# Substitutions in a nanobody against a PilZ domain protein

The target is a PilZ domain-containing protein from an unclassified Ideonella, possibly just one domain of it.

Target sequence: MNVDPVSATHRLPVTRELRAEPRRALSTQATVFIVDGPTVDADTTNISAHGVDLCSCVELPPATRCELAFNLPIDGEPRSVHVQACVVRSEARGGAFSAGLVFFGMPDRTRELLELFVCST

Starting nanobody (VHH), numbered sequentially along the chain: QVQLVESGGGLVQAGGSLRLSCVVSGSTISDNLLGWYRQAPGKQRELVAAILPSGYTIYVDSVKGRFTISKDNAKKTVYLQMNSLKPEDTADYFCNLINLDPPGGNVWGQGTQVTVSS

In silico complex, binder last:
Amino acid sequence: MNVDPVSATHRLPVTRELRAEPRRALSTQATVFIVDGPTVDADTTNISAHGVDLCSCVELPPATRCELAFNLPIDGEPRSVHVQACVVRSEARGGAFSAGLVFFGMPDRTRELLELFVCST
Amino acid sequence: QVQLVESGGGLVQAGGSLRLSCVVSGSTISDNLLGWYRQAPGKQRELVAAILPSGYTIYVDSVKGRFTISKDNAKKTVYLQMNSLKPEDTADYFCNLINLDPPGGNVWGQGTQVTVSS
């Protein structure tokens, strides 16, 4: 499909500007450590360098502050990610809840790891 | 005490533009998560756009390319530029401020009505 050898090794800045920040499918278990609250198990559905969508049996209302823990599969190895996040949207879907979260306050190394995952094929 | 006051709503024809403003008093805004939400009659309040302390912006799909969130830290003001308005954009629009560090407030404005006629 897009097996241009040069394109496969380079990111195309113009492509990023034409659409919202790239998001990649990610289906992995995530642990949600709610600030001053319970720990909630969730599953990721997709991720970008700036946020993640989660599916959970427990509602995560907007403005919920948390730390997230999950693994990124990079080059066949799971890489642990721990990042602060805040819920910005939530909706009920078929007996579960879908939530959109934004990351904040992360170290540059974590941002670079997320960018590597999101921009690779 | 932190207060948010929205302005700039009104009646506009489809295809038109509006600029919403949200003035924050009692706090700085540079280190806070700021957002615009909207609520149409009979519906739940939904995210429209958000801006992080870093300046990174987030939009729901229905407004991408038409709406732009921005802020002026010196004026303690958050903006929503709304272009190519559609009747489905009709709603009350609310400004939101969330303290990220230290954890604290989740503050809402009173809202400003936007009505888009066809």
């Amino acid at each position: 499909m897009n097996v241009d050898p040069v394109s496969a090794t380079h990111r195309l800045p113009v492509t990023r500007e034409l659409r919202a920040e790239p998001r990649r499918a990610l289906s992995t278990q995530a642990t949600v450590f709610i600030v001053d609250g319970p720990t909630v198990d969730a599953d990721t559905t997709n991720i970008s360098a700036h946020g993640v969508d989660l599916c959970s049996c427990v509602e995560l209302p907007p403005a919920t502050r948390c730390e997230l823990a999950f693994n990124l599969p990079i080059d066949g190895e799971p890489r642990s990610v721990h990042v602060q996040a805040c819920v910005v949207r939530s909706e009920a879907r078929g007996g579960a809840f879908s939530a959109g979260l934004v990351f904040f306050g992360m170290p540059d190394r974590t941002r670079e790891l997320l960018e590597l995952f999101v921009c690779s094929t | 005490q932190v207060q948010l006051v929205e302005s700039g709503g009104g009646l506009v024809q489809a295809g038109g533009s509006l600029r919403l403003s949200c003035v924050v008093s009692g706090s700085t805004i540079s280190d806070n998560l700021l957002g615009w939400y909207r609520q149409a009659p009979g519906k739940q309040r939904e995210l429209v756009a958000a801006i992080l302390p870093s300046g990174y912006t987030i939009y729901v799909d229905s407004v991408k390319g038409r709406f732009t969130i921005s802020k002026d830290n010196a004026k303690k003001t958050v903006y929503l530029q709304m272009n190519s308005l559609k009747p489905e954009d009709t709603a009350d629009y609310f400004c939101n401020l969330i303290n990220l560090d230290p954890p604290g407030g989740n503050v809402w404005g009173q809202g400003t009505q936007v009505t888009v006629s066809s």

Every structure and binding outcome here is a computational prediction, not a measurement.

## Round 1: Y56F/I98L/N106V

As a variant of the starting design, Y56F/I98L/N106V is predicted to be a much weaker binder. Originally, Tyr56 in the binder's CDR2 rests against the target's loop residues Glu21 and His50. In CDR3, Ile98 meets the target's strand residues Ala63 and Cys86, while Asn106 touches Ala63. The variant cannot be placed reliably on the target, and the loss cannot be assigned to any one substitution.

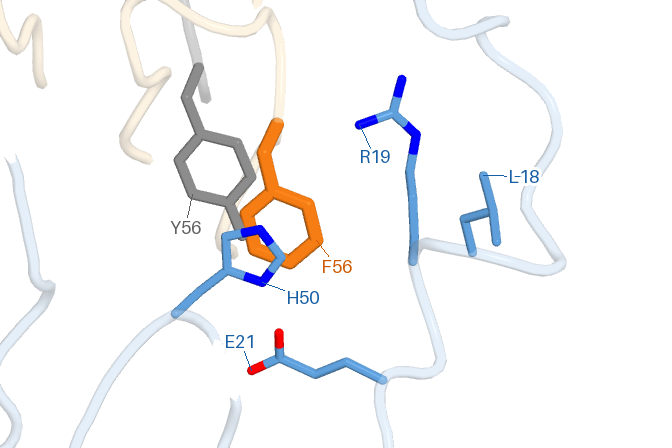
Y56F near target Leu18, Arg19, Glu21 and His50, with the old side chain gray, the new one orange and target residues blue. These views use one predicted model apiece and draw its polar contacts as dashes; the text counts only contacts that most of the models share.

## Round 2: Y56R

The Y56R mutant is classed as strongly affinity-reducing in the prediction. Arginine might seem a natural partner for the target's acidic Glu21, yet no dependable binding arrangement emerges. A flexible, charged chain probably cannot replace the flat ring that lies against Glu21 and His50.

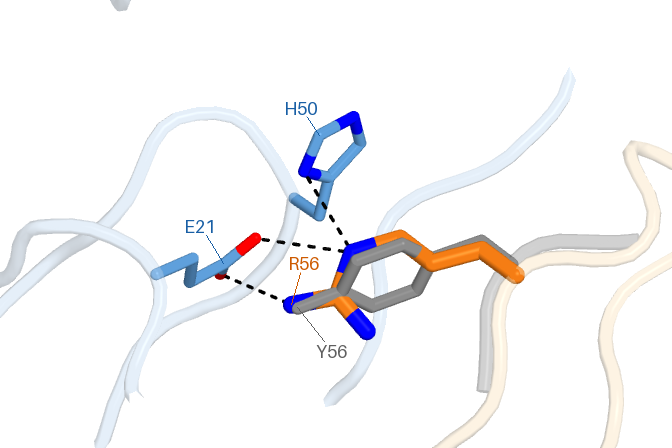
Y56R beside target Glu21 and His50.

## Round 3: Y56N

With Y56N, predicted binding weakens sharply. Asparagine can form hydrogen bonds but offers the target's Glu21 and His50 much less surface than tyrosine. The complex is again uncertain, suggesting that polarity alone is insufficient here.

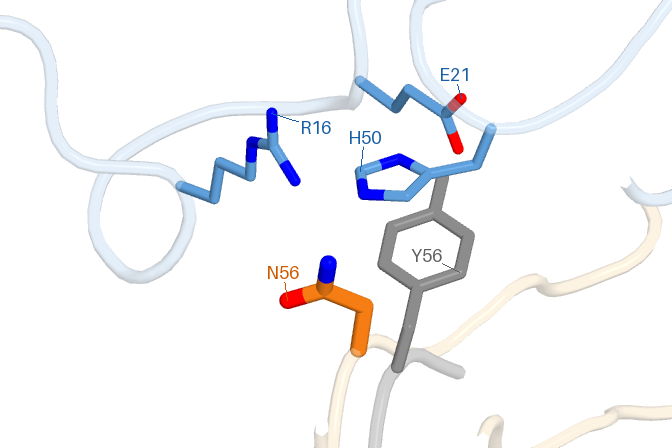
Y56N near target Arg16, Glu21 and His50.

## Round 4: L52I/I98L/N106S

The L52I/I98L/N106S change is expected to hurt binding badly. It alters the branching of CDR2's Leu52, which lies against the target's strand residue Val102, and of Ile98, while shortening Asn106 beside the target's Ala63. No trustworthy complex results. Round 1 also includes I98L, but neither round isolates it.

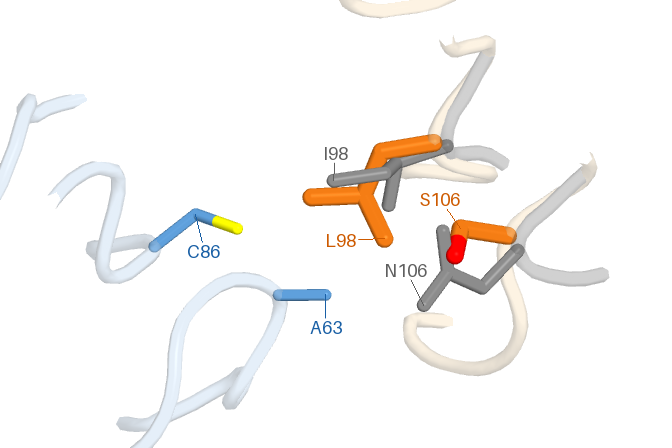
I98L/N106S near target Ala63 and Cys86, with the variant overlaid on the earlier design's pose.

## Round 5: N99D/L100M/N106A

Compared with the starting design, N99D/L100M/N106A is a far weaker binder in the model. Before these CDR3 substitutions, Asn99 and Leu100 make backbone hydrogen bonds to the target's Arg65, and Leu100 also leans on target Phe104. The variant's placement is too uncertain to show what becomes of these contacts, or of the one between binder position 106 and target Ala63.

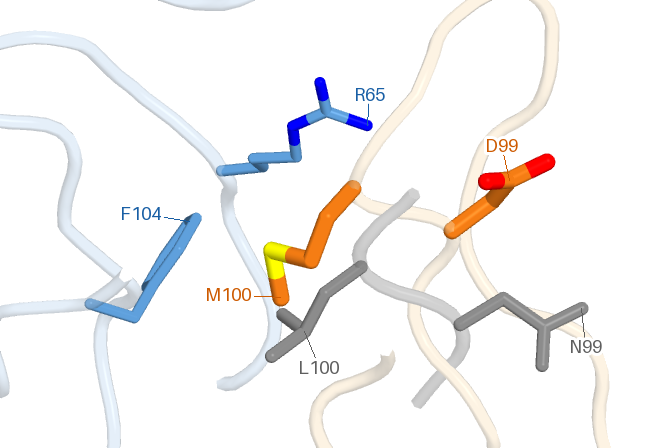
L100M/N99D near target Arg65 and Phe104.

## Round 6: I98V/P102K

The prediction classes I98V/P102K as affinity-enhancing. The smaller Val98 keeps isoleucine's contacts with the target's Ala63 and Cys86 and adds Arg65. Further along CDR3, Pro102 has no consistent partner, whereas Lys102 makes a backbone hydrogen bond to Arg65, and the nanobody settles in a somewhat different position.

Replacing proline frees a backbone NH and relaxes the loop's geometry, which may help CDR3 fit, although the two substitutions share the credit. Both are carried forward.

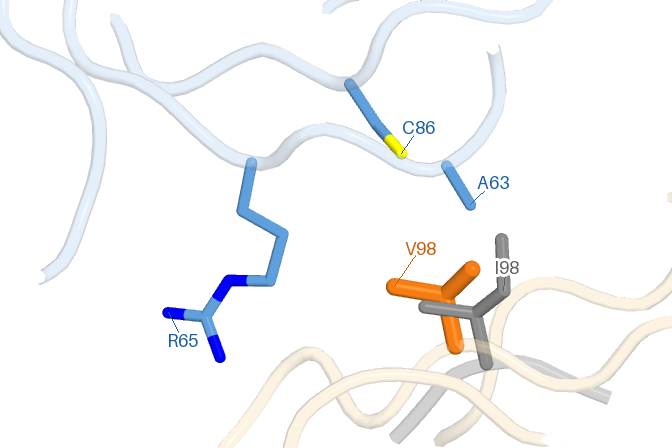
I98V beside target Ala63, Arg65 and Cys86.

## Round 7: N99H

With N99H, modelled binding improves over the round 6 design. His99 makes a backbone hydrogen bond to the target's Arg65, just as asparagine does, so the contacts do not explain the gain. An effect on CDR3's shape is possible. The best design so far now carries I98V/N99H/P102K.

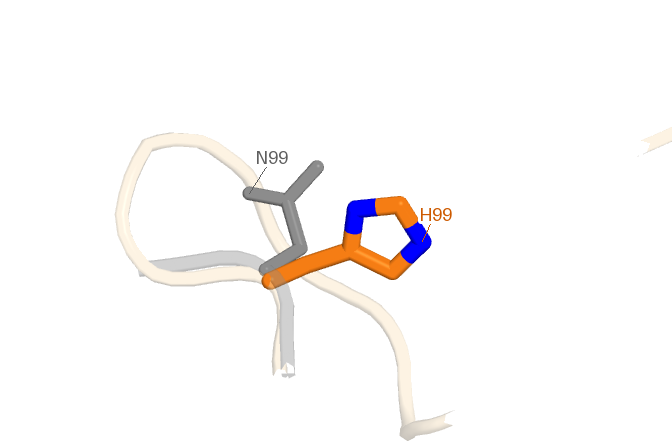
N99H, with no target residue close enough to be drawn.

## Round 8: L52R/Y56V/N96F

The L52R/Y56V/N96F change is predicted to hurt binding severely. In the best design so far, Leu52 only grazes the target's Val102 and Phe103, and CDR3's Asn96 only grazes Ala63. Tyr56 now hydrogen-bonds to target Glu21 as well as lying against it and His50.

The variant has no reliable placement. Losing tyrosine is a plausible cause, given rounds 2 and 3, but the new charge at 52 or bulk at 96 could contribute.

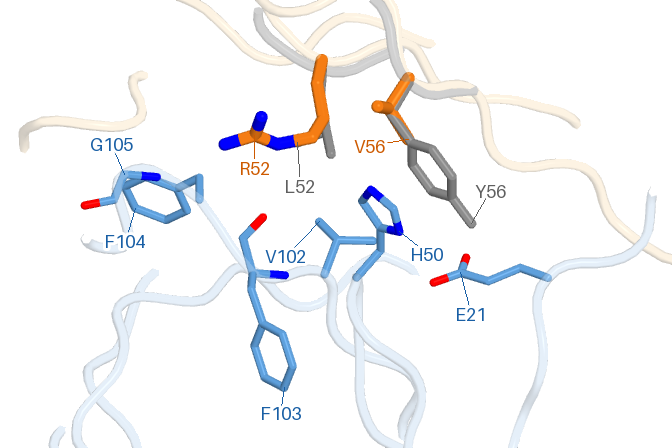
L52R/Y56V overlaid on the earlier design's pose, near target Glu21, His50 and Val102 through Gly105.

## Round 9: L33D/P103A

As a variant of the best design so far, L33D/P103A is expected to bind much more weakly. CDR1's Leu33 normally sits against the target's Cys86, while CDR3's Pro103 just brushes Arg65. The model finds no convincing complex. Putting a carboxylate against a nonpolar surface is probably costly, though losing proline's rigidity may also matter.

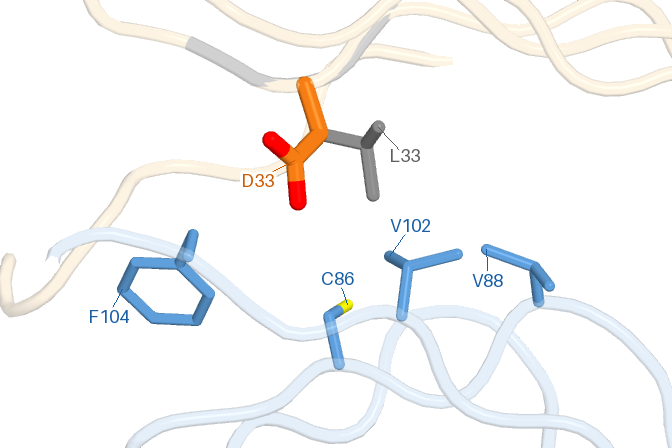
L33D overlaid on the earlier design's pose, near target Cys86, Val88, Val102 and Phe104.

## Round 10: L52V/K102Y

The L52V/K102Y mutant falls in the affinity-reducing class, by prediction. Val52 makes fuller contact with the target's Val102 than leucine does, and the binder's Leu33 reaches it too. However, the binder's Tyr102 has no lasting target contact, giving up lysine's backbone hydrogen bond to Arg65. Binder Asp101 gains such a bond, but the new contacts apparently do not offset the losses.

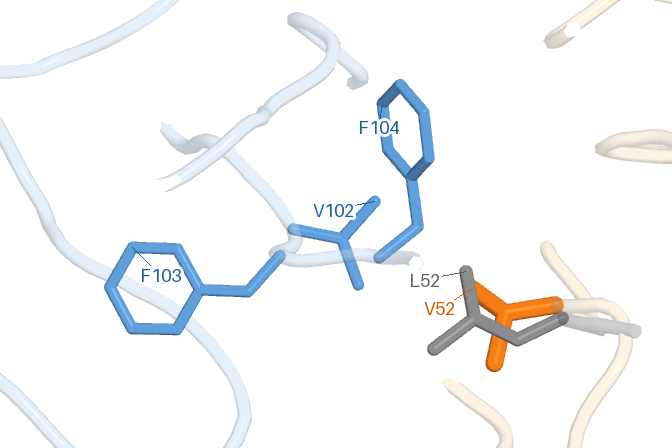
L52V beside target Val102, Phe103 and Phe104.

## Round 11: Y56R

With Y56R, now on the best design so far, computed binding again weakens greatly. This time Arg56 forms a salt bridge with the target's Glu21 and keeps contact with His50. Even a complementary charge seems a poor exchange for tyrosine, whose ring and hydroxyl supply both a broad surface and a hydrogen bond.

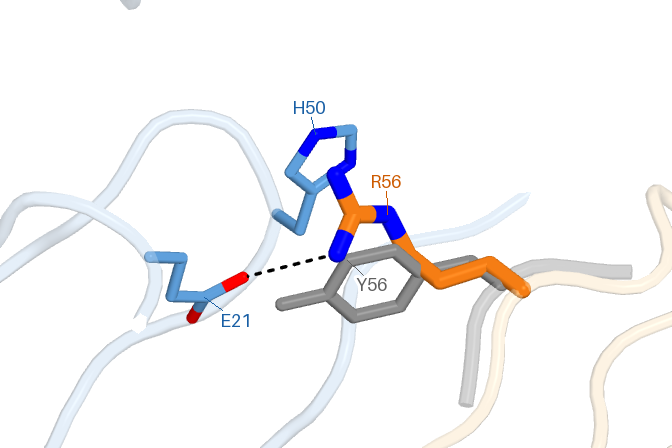
Y56R beside target Glu21 and His50.

## Round 12: V98I/H99D

The V98I/H99D change hurts predicted binding considerably. Restored Ile98 touches the target's Ala63 and Cys86 but not Arg65, and Asp99 only skims Arg65 where histidine makes a backbone hydrogen bond. The binder's Leu100 regains its backbone bond to Arg65, while framework Tyr37 loses contact with target Pro62.

As in round 5, a variant placing aspartate near this arginine fares poorly, though neither tests it alone.

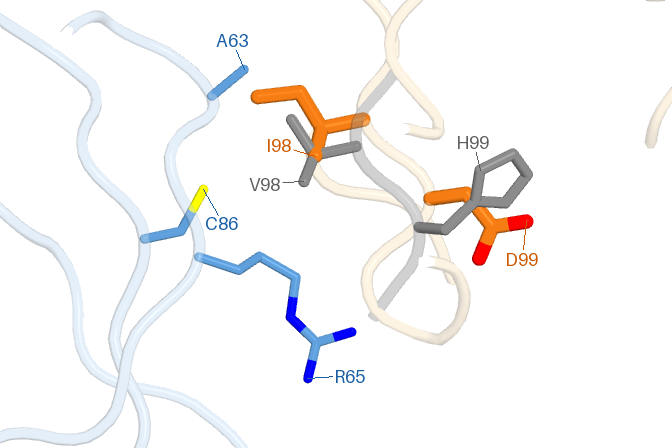
V98I/H99D near target Ala63, Arg65 and Cys86.

## Round 13: D101Y/K102P

Relative to the best design so far, D101Y/K102P is modelled as a weaker binder. Whereas CDR3's Asp101 has no regular partner, Tyr101 lies against the target's Phe104 and Gly105 and hydrogen-bonds to the Gly105 backbone. Binder Pro103 also settles against target Val35 and Arg65.

Yet restoring proline at binder position 102 removes its backbone bond to Arg65. Together with round 10, this suggests that Lys102 matters more than the added contacts, although neither round isolates it.

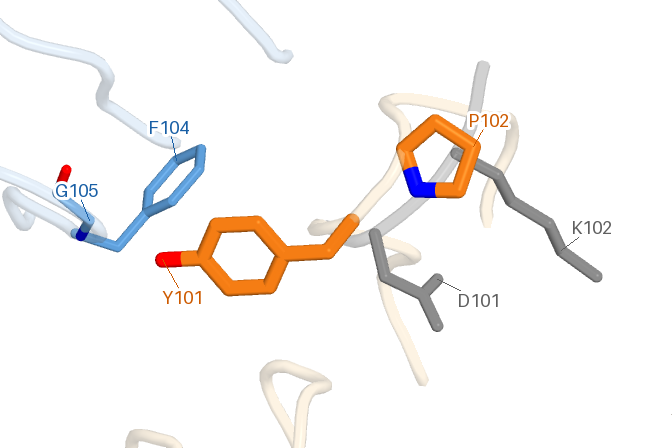
D101Y/K102P near target Phe104 and Gly105.

## Round 14: Y56N

On the best design so far, Y56N is classed as strongly affinity-reducing by the model. Asn56 hydrogen-bonds to the target's His50 but loses tyrosine's bond to Glu21 and its snug fit against both residues. The nanobody moves, and framework Tyr37 loses its hydrogen bond to the backbone of target Val88. Tyr56 may therefore help position the whole binder.

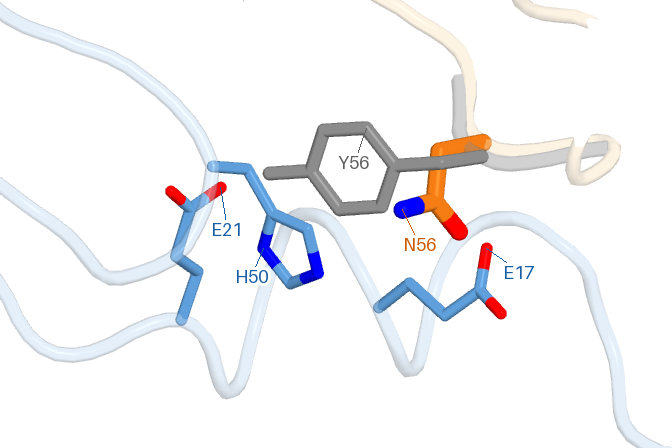
Y56N near target Glu17, Glu21 and His50.

## Round 15: L100I

With L100I, expected binding weakens substantially. Ile100 keeps leucine's contact with the target's Phe104 and adds a backbone hydrogen bond to Arg65. The binder's Asn106 also bonds to the backbone of target Ala63, and its Trp108 touches that residue.

However, the bond from binder Tyr37 to target Val88 disappears again. Branching closer to the backbone may reshape CDR3 at the framework's expense, but the contacts only partly explain so large a drop.

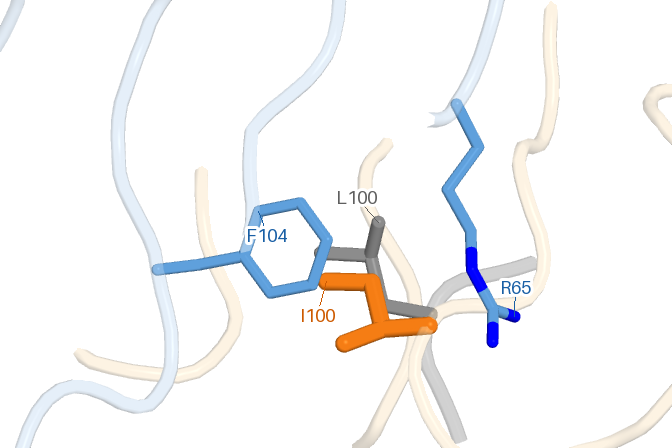
L100I beside target Arg65 and Phe104.

## Round 16: I58L/H99Y/D101K

The I58L/H99Y/D101K change is predicted to help binding. In CDR2, Leu58 keeps isoleucine's contact with the target's Val102. Tyr99 preserves the backbone hydrogen bond to target Arg65, and Lys101 lightly touches Arg65 where aspartate has no stable contact.

The binder shifts on the target, but these small contact differences neither explain the gain nor single out a substitution. All three are carried forward.

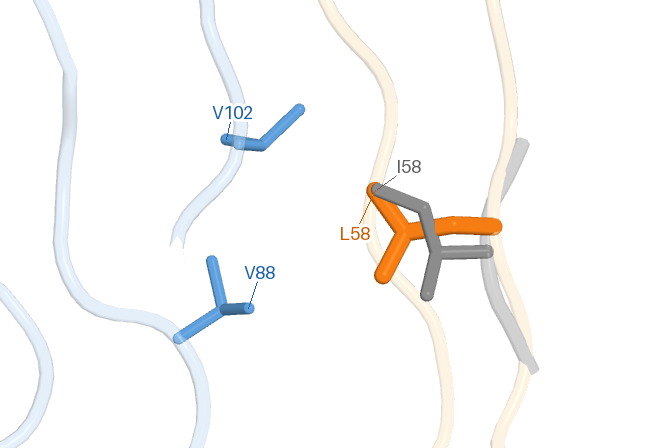
I58L beside target Val88 and Val102.

## The final design and what this target wants

The best design overall carries I58L/I98V/N99Y/D101K/P102K. It is predicted to bind far better than the start, with a confidently modelled interface.

Final sequence: QVQLVESGGGLVQAGGSLRLSCVVSGSTISDNLLGWYRQAPGKQRELVAAILPSGYTLYVDSVKGRFTISKDNAKKTVYLQMNSLKPEDTADYFCNLVYLKKPGGNVWGQGTQVTVSS

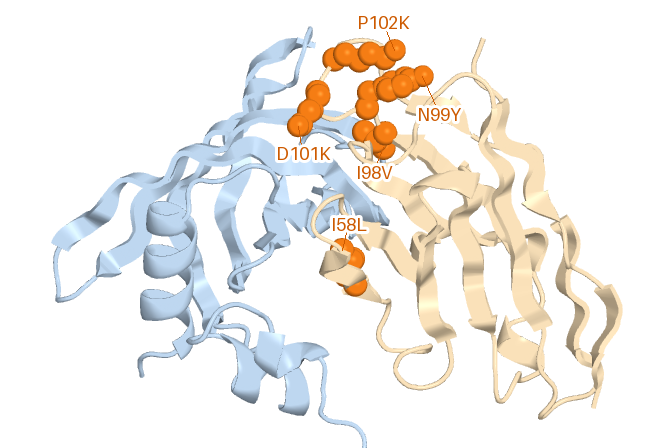
The final complex, with the target pale blue, the binder pale orange and side chains that differ from the start as orange spheres.

The predictions most clearly favor tyrosine at binder position 56, lying against the target's Glu21 and His50 and hydrogen-bonding to Glu21. Across the target's strands, they favor a largely nonpolar face: binder Leu33 on Cys86, Leu52 and Leu58 on Val102, and framework Leu47 and Tyr37 on Val88. Tyr37 also touches target Pro62 and bonds to the Val88 backbone.

In CDR3, the predictions favor a loop that engages the target's Arg65 through backbone hydrogen bonds from positions 99, 100 and 102. The preferred designs have an aromatic ring at 99, leucine at 100 against target Phe104, and lysine at 102. They also have compact Val98 against target Ala63, Arg65 and Cys86, and retain Asn106 beside Ala63.

The predictions argue most directly against arginine or asparagine at binder position 56 and isoleucine at 100. Aspartate at 33 or 99, leucine at 98, and proline or tyrosine at 102 look unfavorable too, but only on evidence from combined substitutions. In these models, an added salt bridge or hydrogen bond does not by itself make a better binder, and keeping the existing fit appears to matter more.